# A minibinder against Vibrio aminoacyl-tRNA hydrolase

Target, aminoacyl-tRNA hydrolase from Vibrio: MKNQDLTVYLADDIDMNLGKAIAQVAHATGAAWLARMKPSQQEDNQITLTLTPSARVALEQNLALAPKIVPVSQQELPTEEEQHIEIIDAGKTIFERPTKTCVAVSTVLGDALPDSQRLLFNDDVINYKQTFFVNRKLIATLALSDQQIMSLFAKASLAIILEPVTDGRLNLNISEPLYQWITSAFGKTVVGTKKVSKLLEVSALLDEDHIHYRRVYFNDYCLGYCTQPIDAKVIHKYTKYKTFNLLS

Starting binder: MEIILRKEFRKKLKNSGFEAVYRIYFDGENYFFAIIYLDEKGKEKLFAKESGFSSLDAAEKRLELVAKLLSD

Backbone model:
Amino acid sequence: MKNQDLTVYLADDIDMNLGKAIAQVAHATGAAWLARMKPSQQEDNQITLTLTPSARVALEQNLALAPKIVPVSQQELPTEEEQHIEIIDAGKTIFERPTKTCVAVSTVLGDALPDSQRLLFNDDVINYKQTFFVNRKLIATLALSDQQIMSLFAKASLAIILEPVTDGRLNLNISEPLYQWITSAFGKTVVGTKKVSKLLEVSALLDEDHIHYRRVYFNDYCLGYCTQPIDAKVIHKYTKYKTFNLLS
Amino acid sequence: MEIILRKEFRKKLKNSGFEAVYRIYFDGENYFFAIIYLDEKGKEKLFAKESGFSSLDAAEKRLELVAKLLSD
């Protein structure tokens, strides 16, 4: 097995629309990196997440920043850690019970930390959600594959986590949206519109409200945006803006 | 390595305060275009860029097609 950057194995035999697949792939991508971050309490309400040595090298070399997506049946999803496998349970939004939807694997990130050394989280809590805004007309016009779209948005989602990393460390106050998001359901909402004017209006609204977001590009075409985590109590201001609907 | 603006045109977006700005440049070797949107405060937001056109006419025809396909 050669040097494996980052692969997300995605179940293709379960009922999962594009928007949900984008969210699951982004979740697996982020979780792979979080499993290589060791928490330590610095002071009251301050947490430092320190990358493992292998993950720090991968970051410095710009590796494992975007997943290669490999469709498989659910039964073929990796179940062992011989390839540094992350096992991701699906949320409750599309299935009657927890369902394994995808698994992230990376040799360049090195071994995942044992569960006892990872950041604790509670997936029953939904205080913050990241939002993806997708230009539906553009993805259709460019004839992008679902895998291309998933990889691009997963890269952008991960960049929200990794962008503030300095010297292999991420310093967080526990009150910050980023900390609250990664320690809860790690939720994501994927919406789209065919109206370029509404994409522009929502970005101006995000700017006005001082909500950080990344523009997602394919060959210098802006496919949309990926936001910092947004307070779930007010997120509908953006996700239900005008012509936006859940991406199917 | 001088980038020269060769053509620019603008279009107001209906039902918003935003303006689309279409520019074609020459980079000394090839033409490229950019589609830029100006928000209500005049802030430029790059929306699309395509490079590698051998002539102004080729860049313009492609830009017009893209602009038409991506308009509201």

All structures and binding effects here were computed, not observed experimentally.

## The binder's loops and fourth strand

In silico, the S71N mutant's affinity fell far below that of the starting design. Ser71, in the binder's tail, had hydrogen-bonded to target Lys137 through its backbone. Asparagine has that same backbone, so the bond does not explain why the mutant could not be placed reliably.

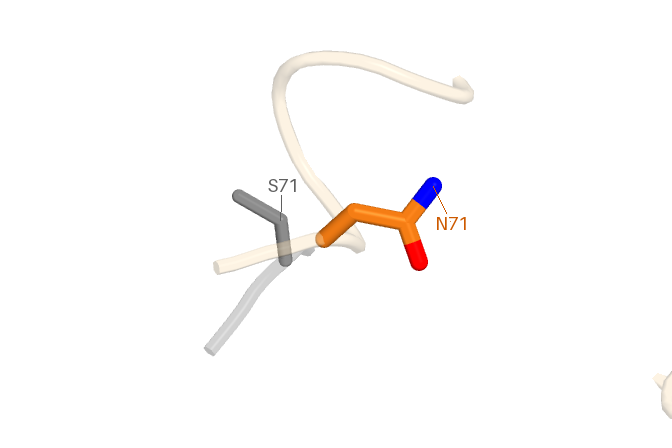
S71N, with no target residue near enough to draw; close-ups show old side chains in gray, new ones in orange and target residues in blue. Dashes in these pictures mark polar contacts in a single prediction; the description keeps to bonds found in a majority of the models.

A48H gave a far looser predicted binder. Ala48, on the binder's fourth strand, rested against target Tyr221, between neighbors whose backbones paired with target Cys222 and Asp220. No dependable complex emerged with histidine, perhaps for lack of room.

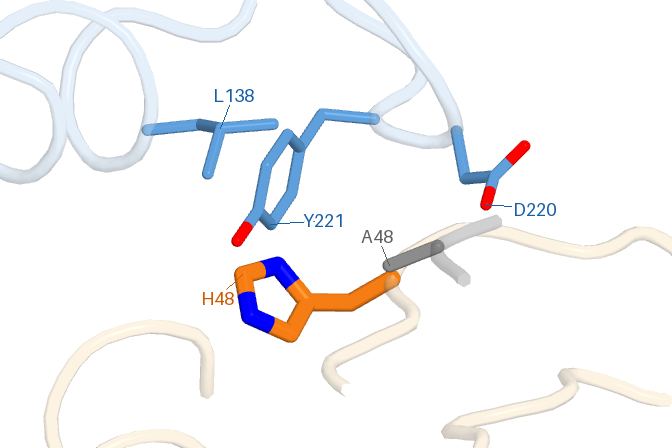
A48H with target Leu138, Asp220 and Tyr221.

For A48M against the working design, still the starting sequence, predicted binding strongly favored the latter. Flexible, nonpolar methionine also left the docking uncertain, suggesting that size was the difficulty beside target Tyr221.

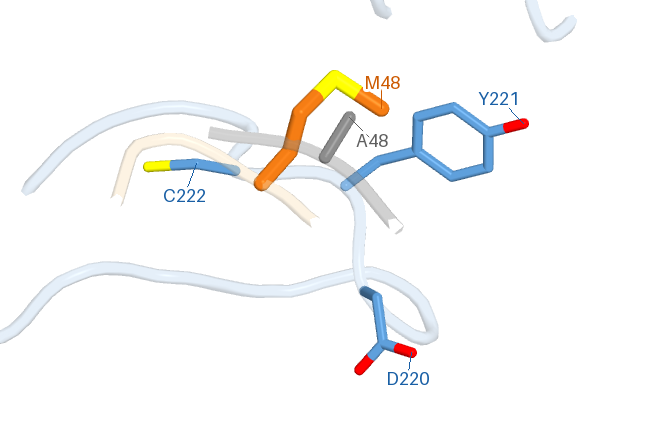
A48M with target Asp220, Tyr221 and Cys222.

The computed affinity of L13N+D72E dropped steeply. Binder Leu13, in a loop, had touched target Ser197, while terminal Asp72 lay against Lys195 and hydrogen-bonded to Ser197 and the backbone of Val196 and Ser197. The mutant had no trustworthy placement, and neither replacement could be blamed individually.

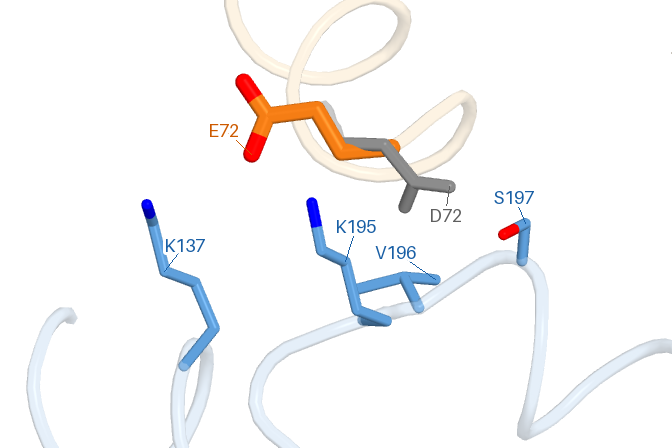
D72E with target Lys137, Lys195, Val196 and Ser197.

L46A produced a much weaker binder in the model. The backbone of Leu46, on the fourth strand, had hydrogen-bonded to target Arg215 and Tyr217. Alanine could in principle do likewise, yet its complex was unresolved, so the leucine side chain may have steadied this stretch.

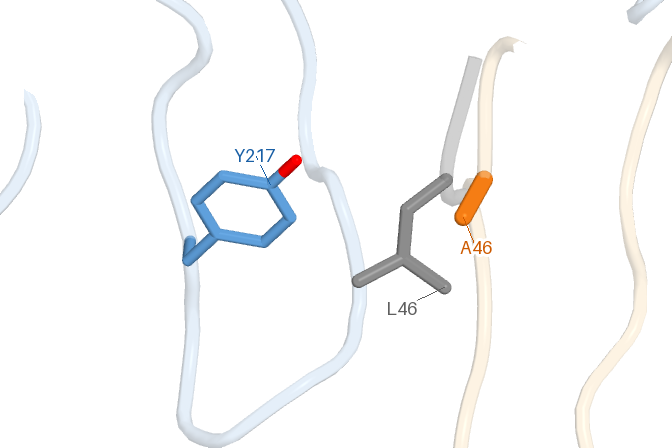
L46A with target Tyr217.

## The binder's helix and sheet

L69T and the working design tied in predicted binding, and leucine stayed. This helix position touched target Thr141 with either residue, so the contact apparently tolerated a smaller, more polar side chain.

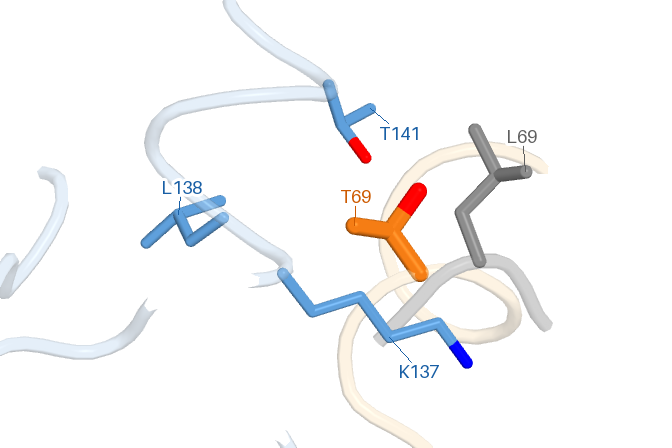
L69T with target Lys137, Leu138 and Thr141.

With A20L, computed affinity improved, and the mutant became the working design. Ala20, on the second strand, had no consistent partner, whereas leucine just grazed target Leu200. Extra hydrophobic cover may have helped, but the contacts hardly explain the gain: binder Tyr37 lost touch with target Val196, Lys43 lost its salt bridge to Asp207, and Lys45 its hydrogen bond to Ser203.

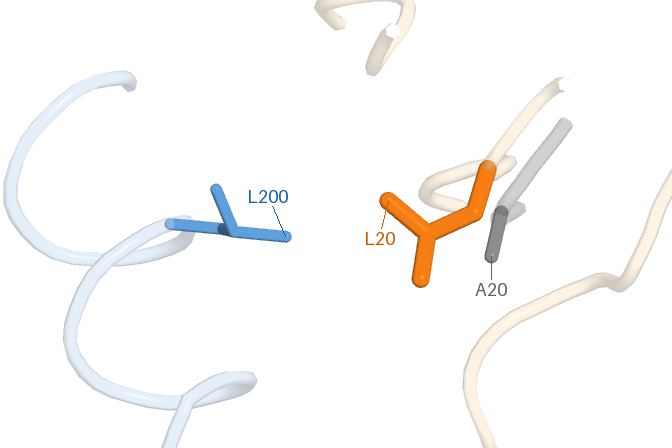
A20L with target Leu200.

F47E yielded a tighter predicted binder and was carried forward. On the fourth strand, Phe47 had leaned against target Val196. Glutamate gave that up for a salt bridge to target Arg215 while keeping the backbone pairing with Cys222. The complementary charge was probably worth more than the ring's packing.

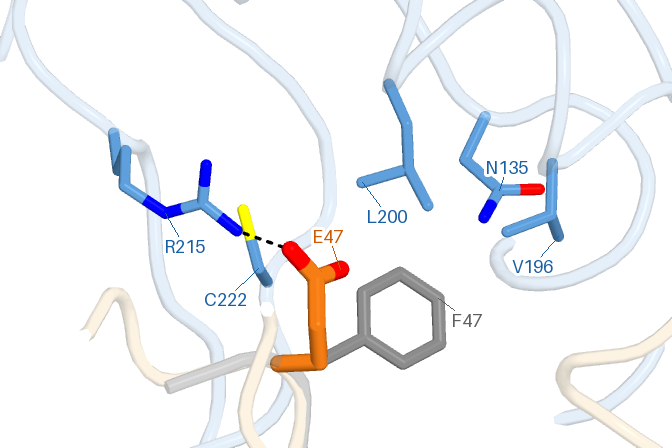
F47E with target Asn135, Val196, Leu200, Arg215 and Cys222.

Between K45Y and the working design, modelled binding favored the working design by a wide margin. Binder Lys45, on the same strand, had formed a salt bridge with target Asp207 and a hydrogen bond with Tyr213. Tyrosine still lay against Arg215, but offered Asp207 only a neutral hydrogen bond. Binder Phe18 also parted from target Glu201, and Leu46 lost its backbone bond to Arg215. The positive charge seemed to anchor this region.

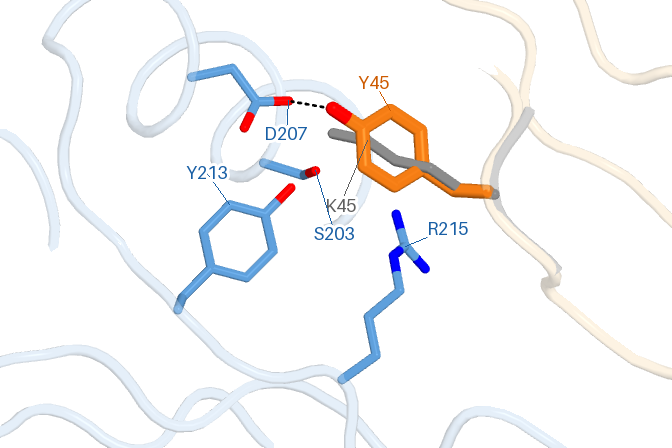
K45Y with target Ser203, Asp207, Tyr213 and Arg215.

In silico, affinity declined sharply for E47Y+L70Q. The pair removed the charge facing target Arg215 and put a polar amide in the binder's helix where Leu70 had met target Leu138. Either could have been costly, and no credible complex was available to examine.

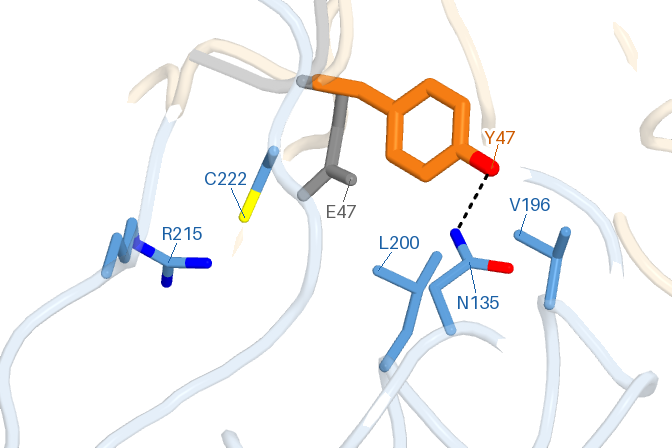
E47Y with target Asn135, Val196, Leu200, Arg215 and Cys222.

Y37V+L70F was predicted to bind more tightly and became the working design. Valine, on the third strand, preserved the tyrosine's contact with target Leu200. Phe70 reached target Val196 as well as Leu138, and binder Leu69 gained contact with Lys137. The ring plausibly filled this hydrophobic patch better, though the replacements shared the credit.

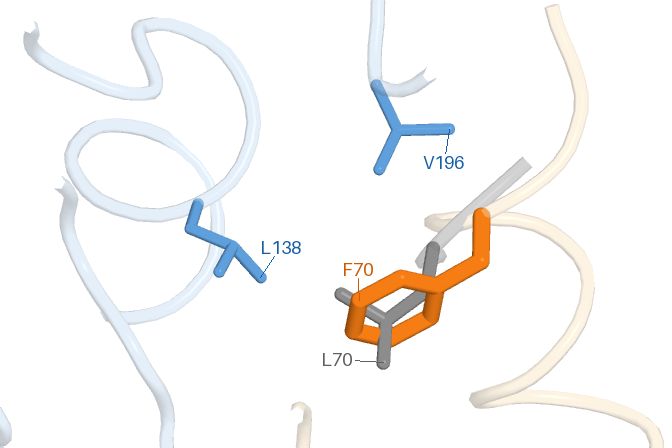
L70F with target Leu138 and Val196.

For F70M versus the working design, the predicted advantage went to the working design. Methionine lost target Leu138 and only brushed Val196, while binder Leu13 and Phe18 slipped from Ser197 and Glu201, respectively. This single change suggested that the ring's breadth mattered beyond hydrophobicity alone.

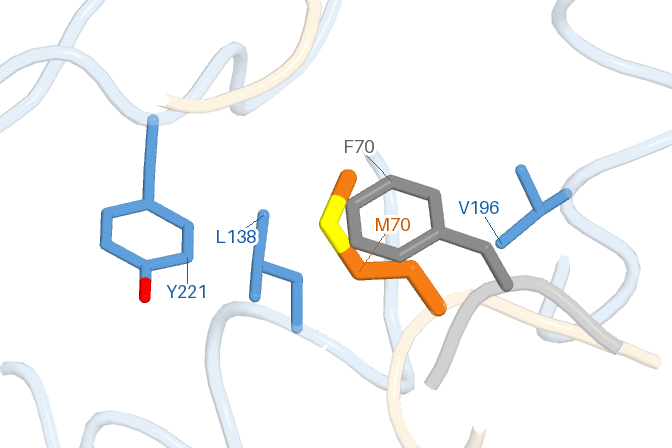
F70M with target Leu138, Val196 and Tyr221.

The computed affinity of E47K+F70L was far below the working design's, and its binding mode was uncertain. Lysine replaced the salt-bridge partner of target Arg215 with a like charge, while position 70 lost the ring spanning Leu138 and Val196. Earlier designs had docked with Leu70, making repulsion the likelier culprit, although it was not tested alone.

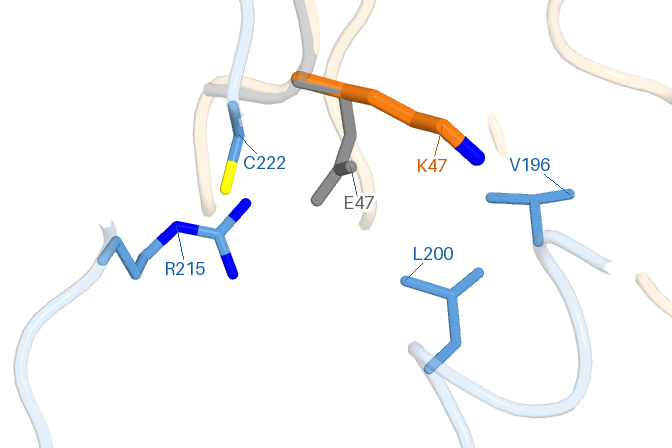
E47K, laid onto the earlier design's pose, with target Val196, Leu200, Arg215 and Cys222.

## The loop and tail along the target's helix

F18L made a tighter binder in the predictions and was kept. Like the phenylalanine, this loop leucine touched target Leu200, Glu201 and Ala204, so the difference lay nearby. Binder Leu13 shifted from Ser197 to Leu200, Leu20 settled against Leu200, and Lys43 regained its salt bridge to Asp207. The smaller side chain may have let its neighbors sit closer.

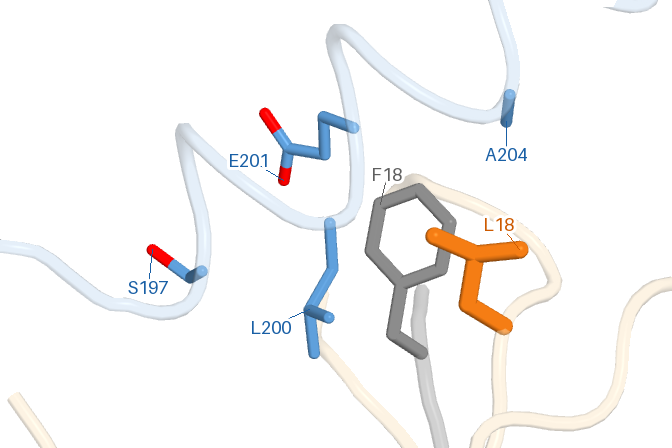
F18L with target Ser197, Leu200, Glu201 and Ala204.

For E50N+D72H against the working design, modelled binding heavily favored the working design. Asn50, on the fourth strand, preserved the glutamate's packing and hydrogen bond with target Tyr221. His72, however, kept only a backbone bond to Ser197, losing the aspartate's contact with Lys195 and its bonds to the target backbone. Binder Ser71 also released Lys137. A short carboxylate suits the exposed backbone amides at a helix's start, which points toward D72H, though neither replacement was isolated.

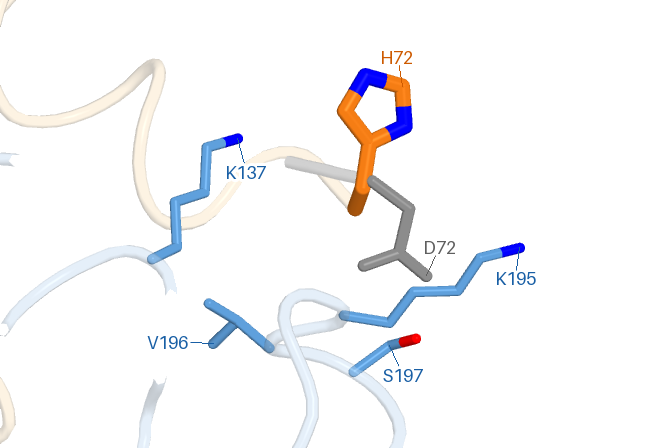
D72H with target Lys137, Lys195, Val196 and Ser197.

## The overall interface

The best design carried F18L+A20L+Y37V+F47E+L70F. It was predicted to bind far better than the start, with a confidently modelled interface.

Final binder: MEIILRKEFRKKLKNSGLELVYRIYFDGENYFFAIIVLDEKGKEKLEAKESGFSSLDAAEKRLELVAKLFSD

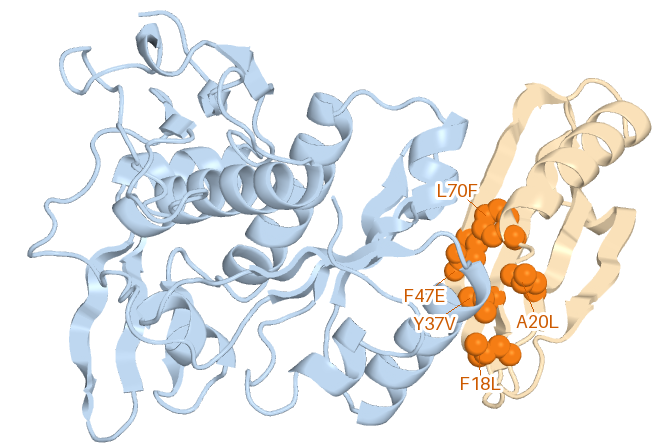
The final complex, with the target pale blue, the binder pale orange and side chains differing from the start as orange spheres.

The predictions favored a binder strand paired through positions 47 and 49 with target Cys222 and Asp220. Along it, they preferred lysine at 45 for Asp207, leucine at 46 against Tyr217, glutamate at 47 for Arg215, and small alanine at 48 against Tyr221. Aliphatic side chains at binder positions 13, 18, 20 and 37 suited target Leu200, and phenylalanine at 70 suited the patch around Val196. The tail fared best with Ser71 and Asp72, the latter engaging the start of the target's helix, while position 69 was more forgiving.

The predictions argued against bulk at 48, alanine at 46, tyrosine at 45, methionine at 70 and asparagine at 71. On the weaker evidence of paired replacements, they also disfavored giving up Glu47 or Asp72, or making positions 13 and 70 polar.